Biochemist: Our nanobody covers a surface of strands and loops on a peptidylprolyl isomerase from Mycobacteriales.

The target is: MLAAPAFLAVAALAASCSSGTAAQSAPGAAGITCSYPDSGSPARPVDRPGSLNVPGYGTVPATLRTSAGEIGLTLDRSSAPCAVHSFASLVRQKYFVHTPCHRLTVPPAPVSLLQCGDPTGTGAGGPGYAVQDEPPTGLVPADGDPGAVVYPRGTVALSNHGVPDSGGSQFFLVYQDSPLPPTFSVLGQVDAASLPVLDAIVEAGADSATSPGDGHPLTPVTLQAVVLPAG

The starting binder is: EVQLVESGGGLVQAGGSLRLSCAASGFTFSDRSMGWYRQAPGKQRVVVASILHNGHTLYPDSVKGRFTISRDNAKNTVYLQMNSLKPEDTAVYYCAKSLALDFSVGSHWGQGTQVTVSS

Computed backbone of the complex, before any changes:
């Protein structure tokens, strides 16, 4: 294996150059095949997740330990198995440690979200690989906007850069029902008991660095750790 | 306020090339991702290239390998080099500031520049 370890994510050891792509046709098969192609330079060194035998069902509890408090998440593999698999891989590799939530939207912005998961804090950073889109199928169309669906309060979704299959490590938490294109893979939900922590972040406000109501949290929010259950 | 002025469109034969330019003002250009979009008659406006402020570029499969986005931060300008043009590339082309969630939530658009590819 040619190691350019400082600049490239290396796939988990279980993956090989000869990995098959036909594994997912059988009923009751162990998992699905995901794609994580090279995309940009990683914000910090990290290996891409393994592409084969990815679980397609089940929930994954996660805790965002933030400077503003803990936010519990329940991730749903059946909603976006490839995106959840990547998120869990990044968590296990400590990719999100000391990573800011760099963007908060508040009125008059038309959406209500906190965006996190870029270690550079610039909005351009990702893990050096892309995550395939797994768009939601059950969201309600937005009233008066034929190109949008409503992402409900509590949704956790993978962000992207507006081009198909451009998601990476960045994700957003929806604090109030928001009309957005149906192109953001839904990872899961913020636990109901944790919504007050998210609401307190929102109450502290945002600047308008990007546009009215769209900027940085006025009280900085940093992911101090992201925790998955231990075995 | 924000102004984005596209230029460089025109009529070209299939297989030909064009280079579009977009002059930007009214915001800090070097901090912003930029994108090129196109709208064919009777169709929705769609992205054809994005360039992040760190220089990373992204393309949908329909133009990958044929189109190249670039930027010159000193001139506040974004470019689209379009090669191997096909009649299907006929559209009005627009540039815009690009945020991950931004294109659906009220981006401002200029007049665009018409590209017509004859067979």
């Amino acid at each position: 294996m040619l190691a350019a370890p400082a600049f490239l994510a290396v796939a988990a050891l279980a993956a090989s150059c000869s990995s098959g792509t036909a594994a997912q046709s059988a009923p009751g098969a162990a998992g699905i095949t995901c794609s994580y192609p090279d995309s940009g330079s990683p914000a910090r060194p990290v290996d891409r997740p393994g592409s084969l035998n990815v679980p397609g069902y089940g929930t994954v509890p996660a805790t965002l330990r933030t400077s503003a408090g803990e936010i519990g998440l329940t991730l749903d593999r059946s909603s976006a198995p490839c995106a959840v698999h990547s998120f869990a891989s990044l968590v296990r590799q400590k990719y999100f440690v000391h990573t800011p939530c760099h963007r908060l939207t508040v009125p008059p912005a038309p959406v209500s979200l906190l965006q996190c998961g870029d270690p550079t804090g610039t909005g351009a950073g990702g893990p050096g690989y892309a995550v395939q889109d797994e768009p939601p199928t059950g969201l309600v169309p937005a009233d008066g906007d034929p190109g949008a669906v409503v992402y409900p309060r509590g949704t956790v979704a993978l962000s992207n850069h507006g081009v198909p299959d451009s998601g990476g490590s960045q994700f957003f938490l929806v604090y109030q029902d928001s009309p957005l294109p149906p192109t953001f893979s839904v990872l899961g939900q913020v636990d109901a008991a944790s919504l007050p922590v998210l609401d307190a972040i929102v109450e502290a406000g945002a600047d308008s660095a990007t546009s009215p109501g769209d900027g940085h949290p006025l009280t900085p929010v940093t992911l101090q750790a992201v925790v998955l259950p231990a075995g | 306020e924000v102004q984005l002025v596209e230029s460089g469109g025109g009529l070209v034969q299939a297989g030909g090339s064009l280079r579009l330019s977009c002059a930007a003002s009214g915001f800090t250009f070097s901090d912003r991702s930029m994108g090129w979009y196109r709208q064919a008659p009777g169709k929705q406006r769609v992205v054809v290239a994005s360039i992040l402020h760190n220089g990373h570029t992204l393309y949908p499969d329909s133009v990958k390998g044929r189109f190249t986005i670039s930027r010159d931060n000193a001139k506040n300008t974004v470019y689209l080099q379009m090669n191997s043009l096909k009649p299907e590339d006929t559209a009005v082309y627009y540039c815009a500031k690009s945020l991950a969630l931004d294109f659906s939530v009220g981006s401002h658009w200029g007049q665009g520049t018409q590209v017509t590819v004859s067979s």

How should I read the comparisons?

Structural biologist: All complexes are modelled, so structures and binding outcomes alike are predictions, not measurements. Each mutant is built from and compared with the working design, the best so far. Numbering is sequential along each chain, not by an antibody scheme.

Biochemist: What does H56D/Y59R/S104K do?

Structural biologist: Binder His56, in CDR2, hydrogen-bonds to target Ser39 and rests against Gly40. Framework Tyr59 grazes target Val163, while CDR3's Ser104 has no lasting partner. The mutant scores far below the start and cannot be placed reliably. Losing the histidine's contacts may contribute.

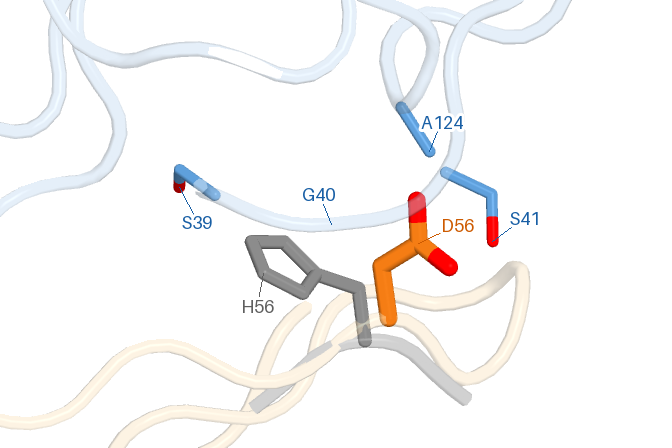
H56D near target Ser39 and Gly40, with the old side chain gray, the new one orange and target residues blue. Here and below, any dashes link polar atoms that lie close in one sampled model; the text follows the consensus of the predictions, so the two can differ.

Biochemist: And L58T?

Structural biologist: Framework Leu58 lies against target His161, Val163 and Ser166. Predicted binding is much weaker, with no dependable arrangement. Threonine is probably too short and polar to cover that patch.

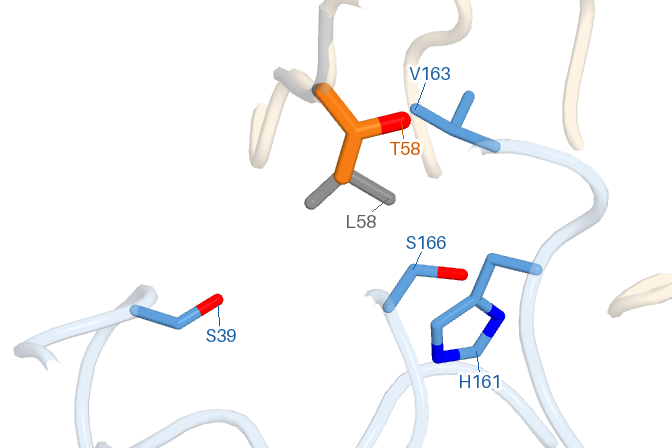
L58T overlaid on the earlier pose, near target His161, Val163 and Ser166.

Biochemist: What about N54Y?

Structural biologist: Asn54 in CDR2 touches target Ala124. The predicted loss is large, and the binder's placement uncertain. An aromatic ring may not fit beside that loop.

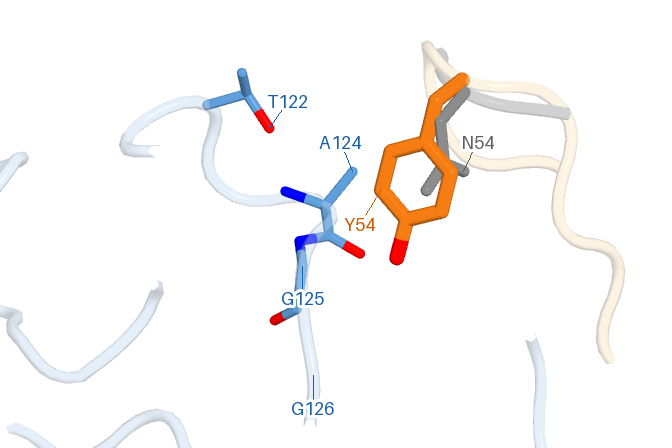
N54Y overlaid on the earlier pose, near target Ala124 and Gly125.

Biochemist: How does R32Y/L101I fare?

Structural biologist: CDR1's Arg32 meets target Thr210, and CDR3's Leu101 nestles against target Phe172 and Phe184. This mutant scores below the start, without a trustworthy pose. Isoleucine branches nearer the backbone and might fit those rings poorly, though either substitution could be responsible.

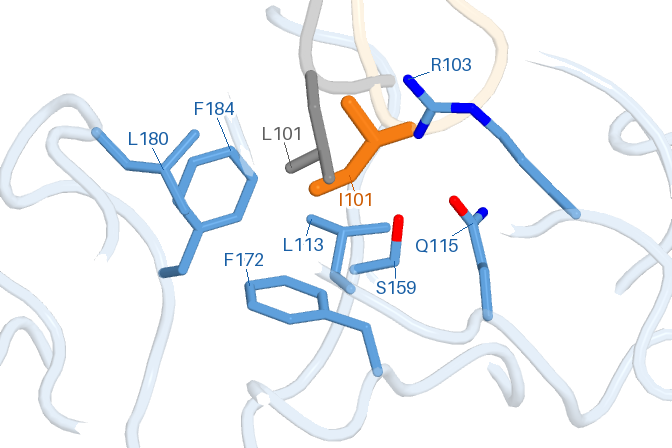
L101I near target Phe172 and Phe184.

Biochemist: What happens with S50R?

Structural biologist: Ser50 in CDR2 only brushes target His161 and Val163. The modelled interaction gets much stronger, making this the working design. Arg50 hydrogen-bonds to the backbone of target His161 and leans on Val163, apparently spanning a gap serine cannot. Binder His56 also gains a bond to target Gly40's backbone, and binder Leu101 reaches target Arg103.

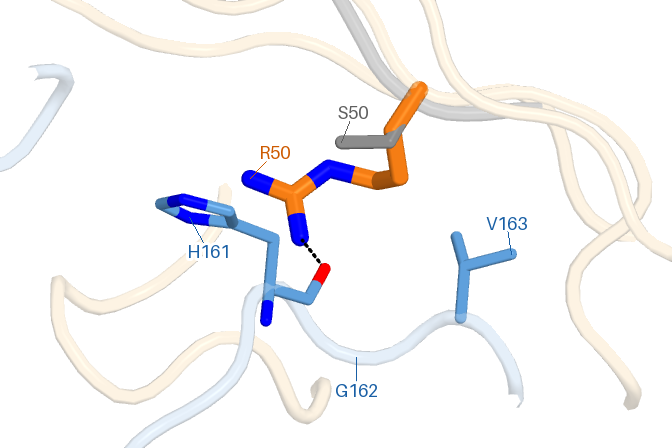
S50R beside target His161, Gly162 and Val163.

Biochemist: And N54W/L101F?

Structural biologist: Binder Asn54 contacts target Ala124; binder Leu101 sits among target Arg103, Leu113, Phe172 and Phe184. The pair brings a large predicted loss and no reliable geometry. Either larger ring could crowd its site.

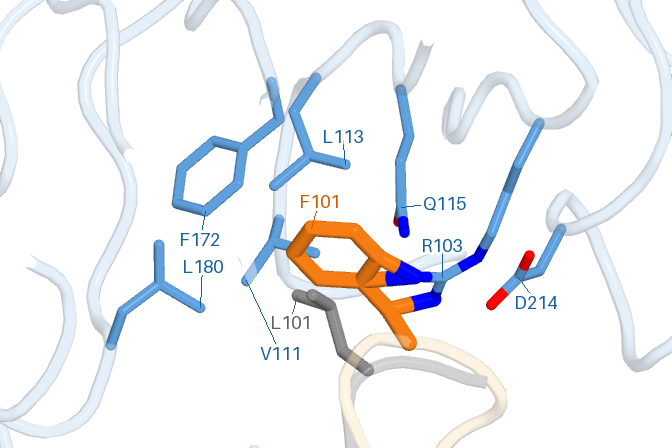
L101F among target Arg103, Leu113 and Phe172.

Biochemist: What of R32H/H53L/N54I?

Structural biologist: Binder Arg32 now hydrogen-bonds to target Ala209's backbone. CDR2's His53 bonds to the backbone and side chain of target Thr122 and, like Asn54, touches target Ala124. Predicted binding is far weaker. His32 has no steady partner, while Leu53 and Ile54 merely rest against target Thr122 and Ala124, respectively. The missing hydrogen bonds are a plausible cause.

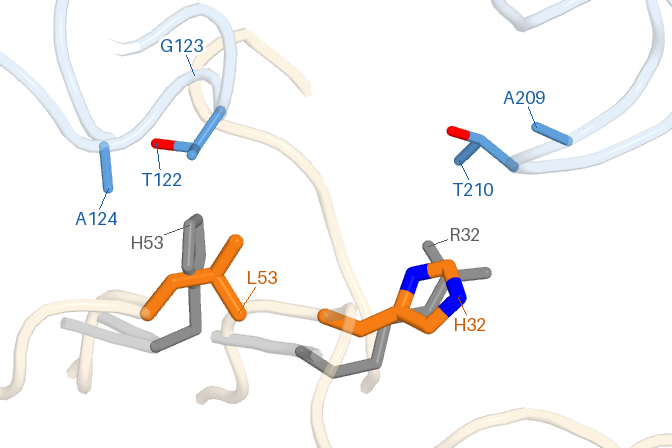
H53L and R32H with target Thr122, Ala124 and Ala209.

Biochemist: How about R50T/N54Y/Y59I?

Structural biologist: Binder Arg50 bonds to target His161, while binder Asn54 and Tyr59 touch target Ala124 and, faintly, Val163. The mutant scores far below the working design, with its position unresolved. Threonine probably lacks arginine's reach, and N54Y is already costly alone.

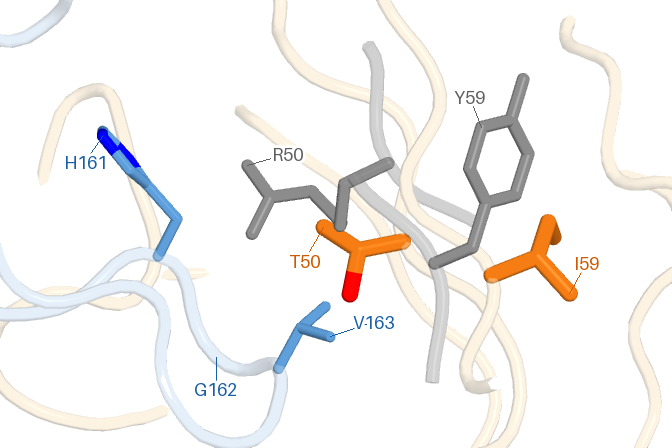
R50T and Y59I near target His161 and Val163.

Biochemist: And R32Y/R50S/H53S?

Structural biologist: The old residues hydrogen-bond to target Ala209, His161 and Thr122, respectively. The modelled interaction gets weaker. Tyr32 keeps its backbone bond, but both serines scarcely reach the target, which likely explains the loss. In CDR3, Ala100 and Val105 pick up target Gly123 and Val111, while Leu101 loses target Leu113.

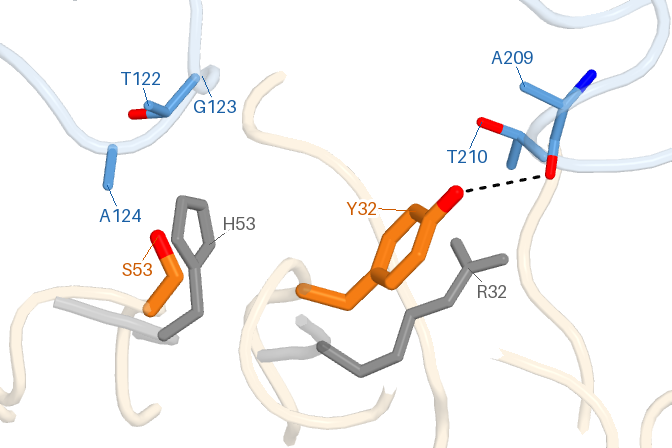
H53S and R32Y with target Thr122, Ala124 and Ala209.

Biochemist: Where does R32V/N54F/D102L rank?

Structural biologist: Binder Arg32 and Asn54 contact target Ala209 and Ala124. CDR3's Asp102 touches target Asn160, hydrogen-bonds to His161 and pairs backbone to backbone with Gly162. There is a large predicted loss, and no convincing pose. Removing aspartate's polar group or putting another ring at position 54 could account for it.

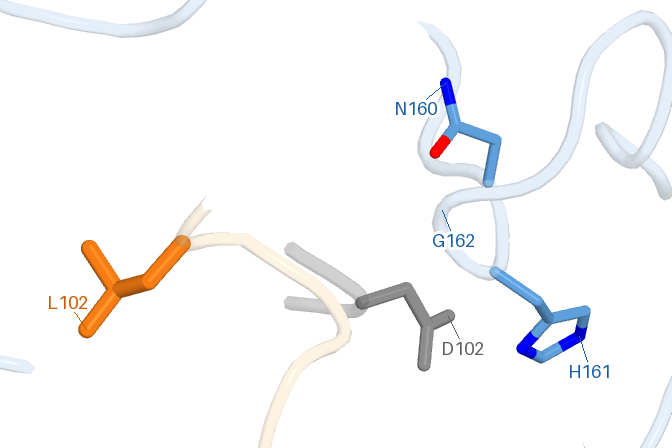
D102L overlaid on the earlier pose, beside target Asn160, His161 and Gly162.

Biochemist: What does H53N/L99R/S107I change?

Structural biologist: Binder His53 bonds to target Thr122. In CDR3, Leu99 skims target Thr210 and Ser211, and Ser107 makes no persistent contact. Predicted binding is stronger, so all three carry forward. Asn53 keeps the bond to Thr122's backbone, and Ile107 stays unengaged. Arg99 hydrogen-bonds to target Thr210 and lies against target Arg103 despite their like charges. Binder Asp102 forms a salt bridge with that target arginine, perhaps offsetting the repulsion, though it also nears negative target Asp214. No single substitution can take the credit.

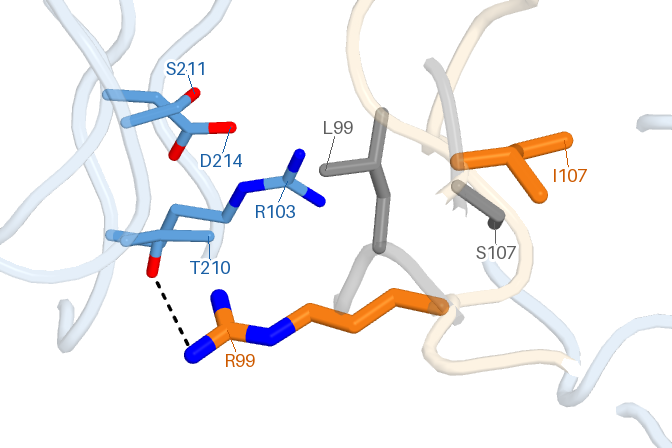
L99R and S107I, with target Arg103, Thr210 and Asp214.

Biochemist: And H56V/R99K?

Structural biologist: Binder His56 and Arg99 hydrogen-bond to target Ser39 and Thr210, respectively. This one scores below the working design. The binder shifts, with Val56 hardly reaching target Gly40 and Lys99 simply touching Thr210. Losing either bond may matter, and keeping the positive charge does not preserve arginine's contacts here.

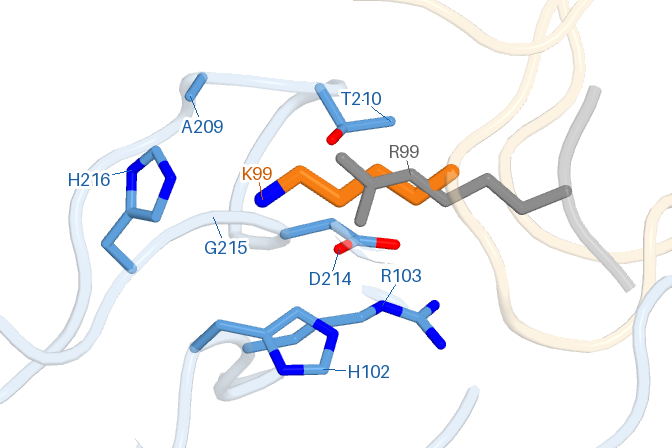
R99K near target Arg103, Thr210 and Asp214.

Biochemist: What about R50S/N53Y/L101I?

Structural biologist: Binder Arg50 and Asn53 bond to the target backbone at His161 and Thr122; binder Leu101 contacts target Leu113, Gln115, Phe172 and Phe184. The modelled interaction gets far weaker, leaving no clear placement. Several anchors are probably disturbed together.

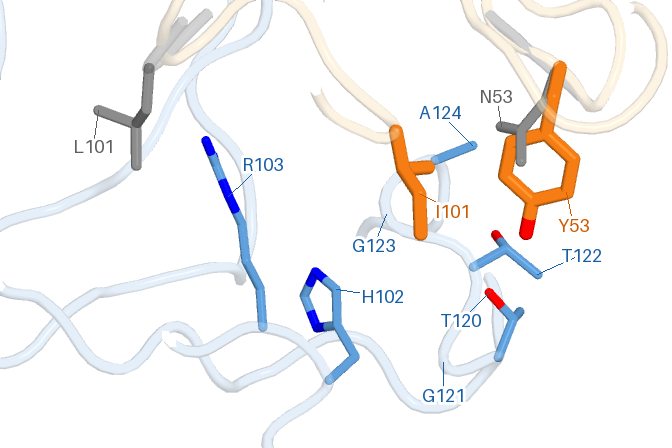
L101I and N53Y overlaid on the earlier pose, with target Arg103 and Thr122.

Biochemist: How does S33D/S104G compare?

Structural biologist: Neither CDR1's Ser33 nor CDR3's Ser104 steadily touches the target. The result is a predicted gain, and both substitutions are kept. The new residues make no steady contact either, so direct contacts don't explain it. Binder Phe103 gains target Asp145, Ala148 and Pro179 while leaving Val111, and binder Arg99 loses its bond to target Thr210. Glycine might let CDR3 settle differently, but its effect isn't isolated.

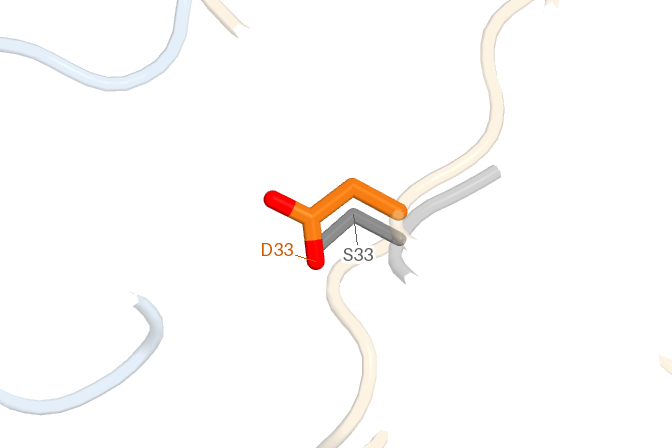
S33D, with no target residue close enough to draw.

Biochemist: Which design ranks highest overall?

Structural biologist: The one carrying S33D/S50R/H53N/L99R/S104G/S107I, which scores far above the start and has a confidently predicted interface.

Its sequence is: EVQLVESGGGLVQAGGSLRLSCAASGFTFSDRDMGWYRQAPGKQRVVVARILNNGHTLYPDSVKGRFTISRDNAKNTVYLQMNSLKPEDTAVYYCAKSRALDFGVGIHWGQGTQVTVSS

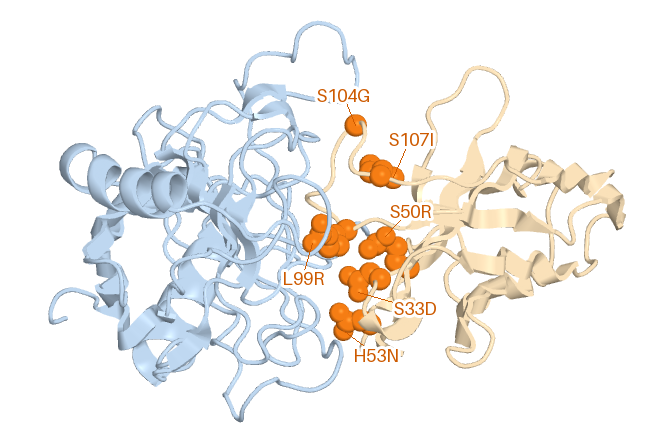
The whole final complex, with target pale blue, binder pale orange and side chains differing from the start as orange spheres.

Biochemist: So what does this target want from a binder?

Structural biologist: The predictions favor arginine at binder position 50, long enough to bond to target His161's backbone, with hydrophobic Leu58 covering the same loop. They also favor compact Asn54 beside target Ala124. Those preferences rest on single substitutions.

Combined mutants suggest keeping hydrogen-bonding side chains at binder positions 53 and 56, facing target Thr122 and Ser39, and leucine at 101 against the target's phenylalanines. In the final model, binder Arg99 and Asp102 form salt bridges with target Asp214 and Arg103, respectively, while binder Phe103 lies against target Pro110, Pro179 and Leu180.

The predictions argue against aromatic bulk at position 54, shorter residues at 50 or 58 and, less certainly, swapping CDR2's hydrogen-bonding groups for hydrophobic ones.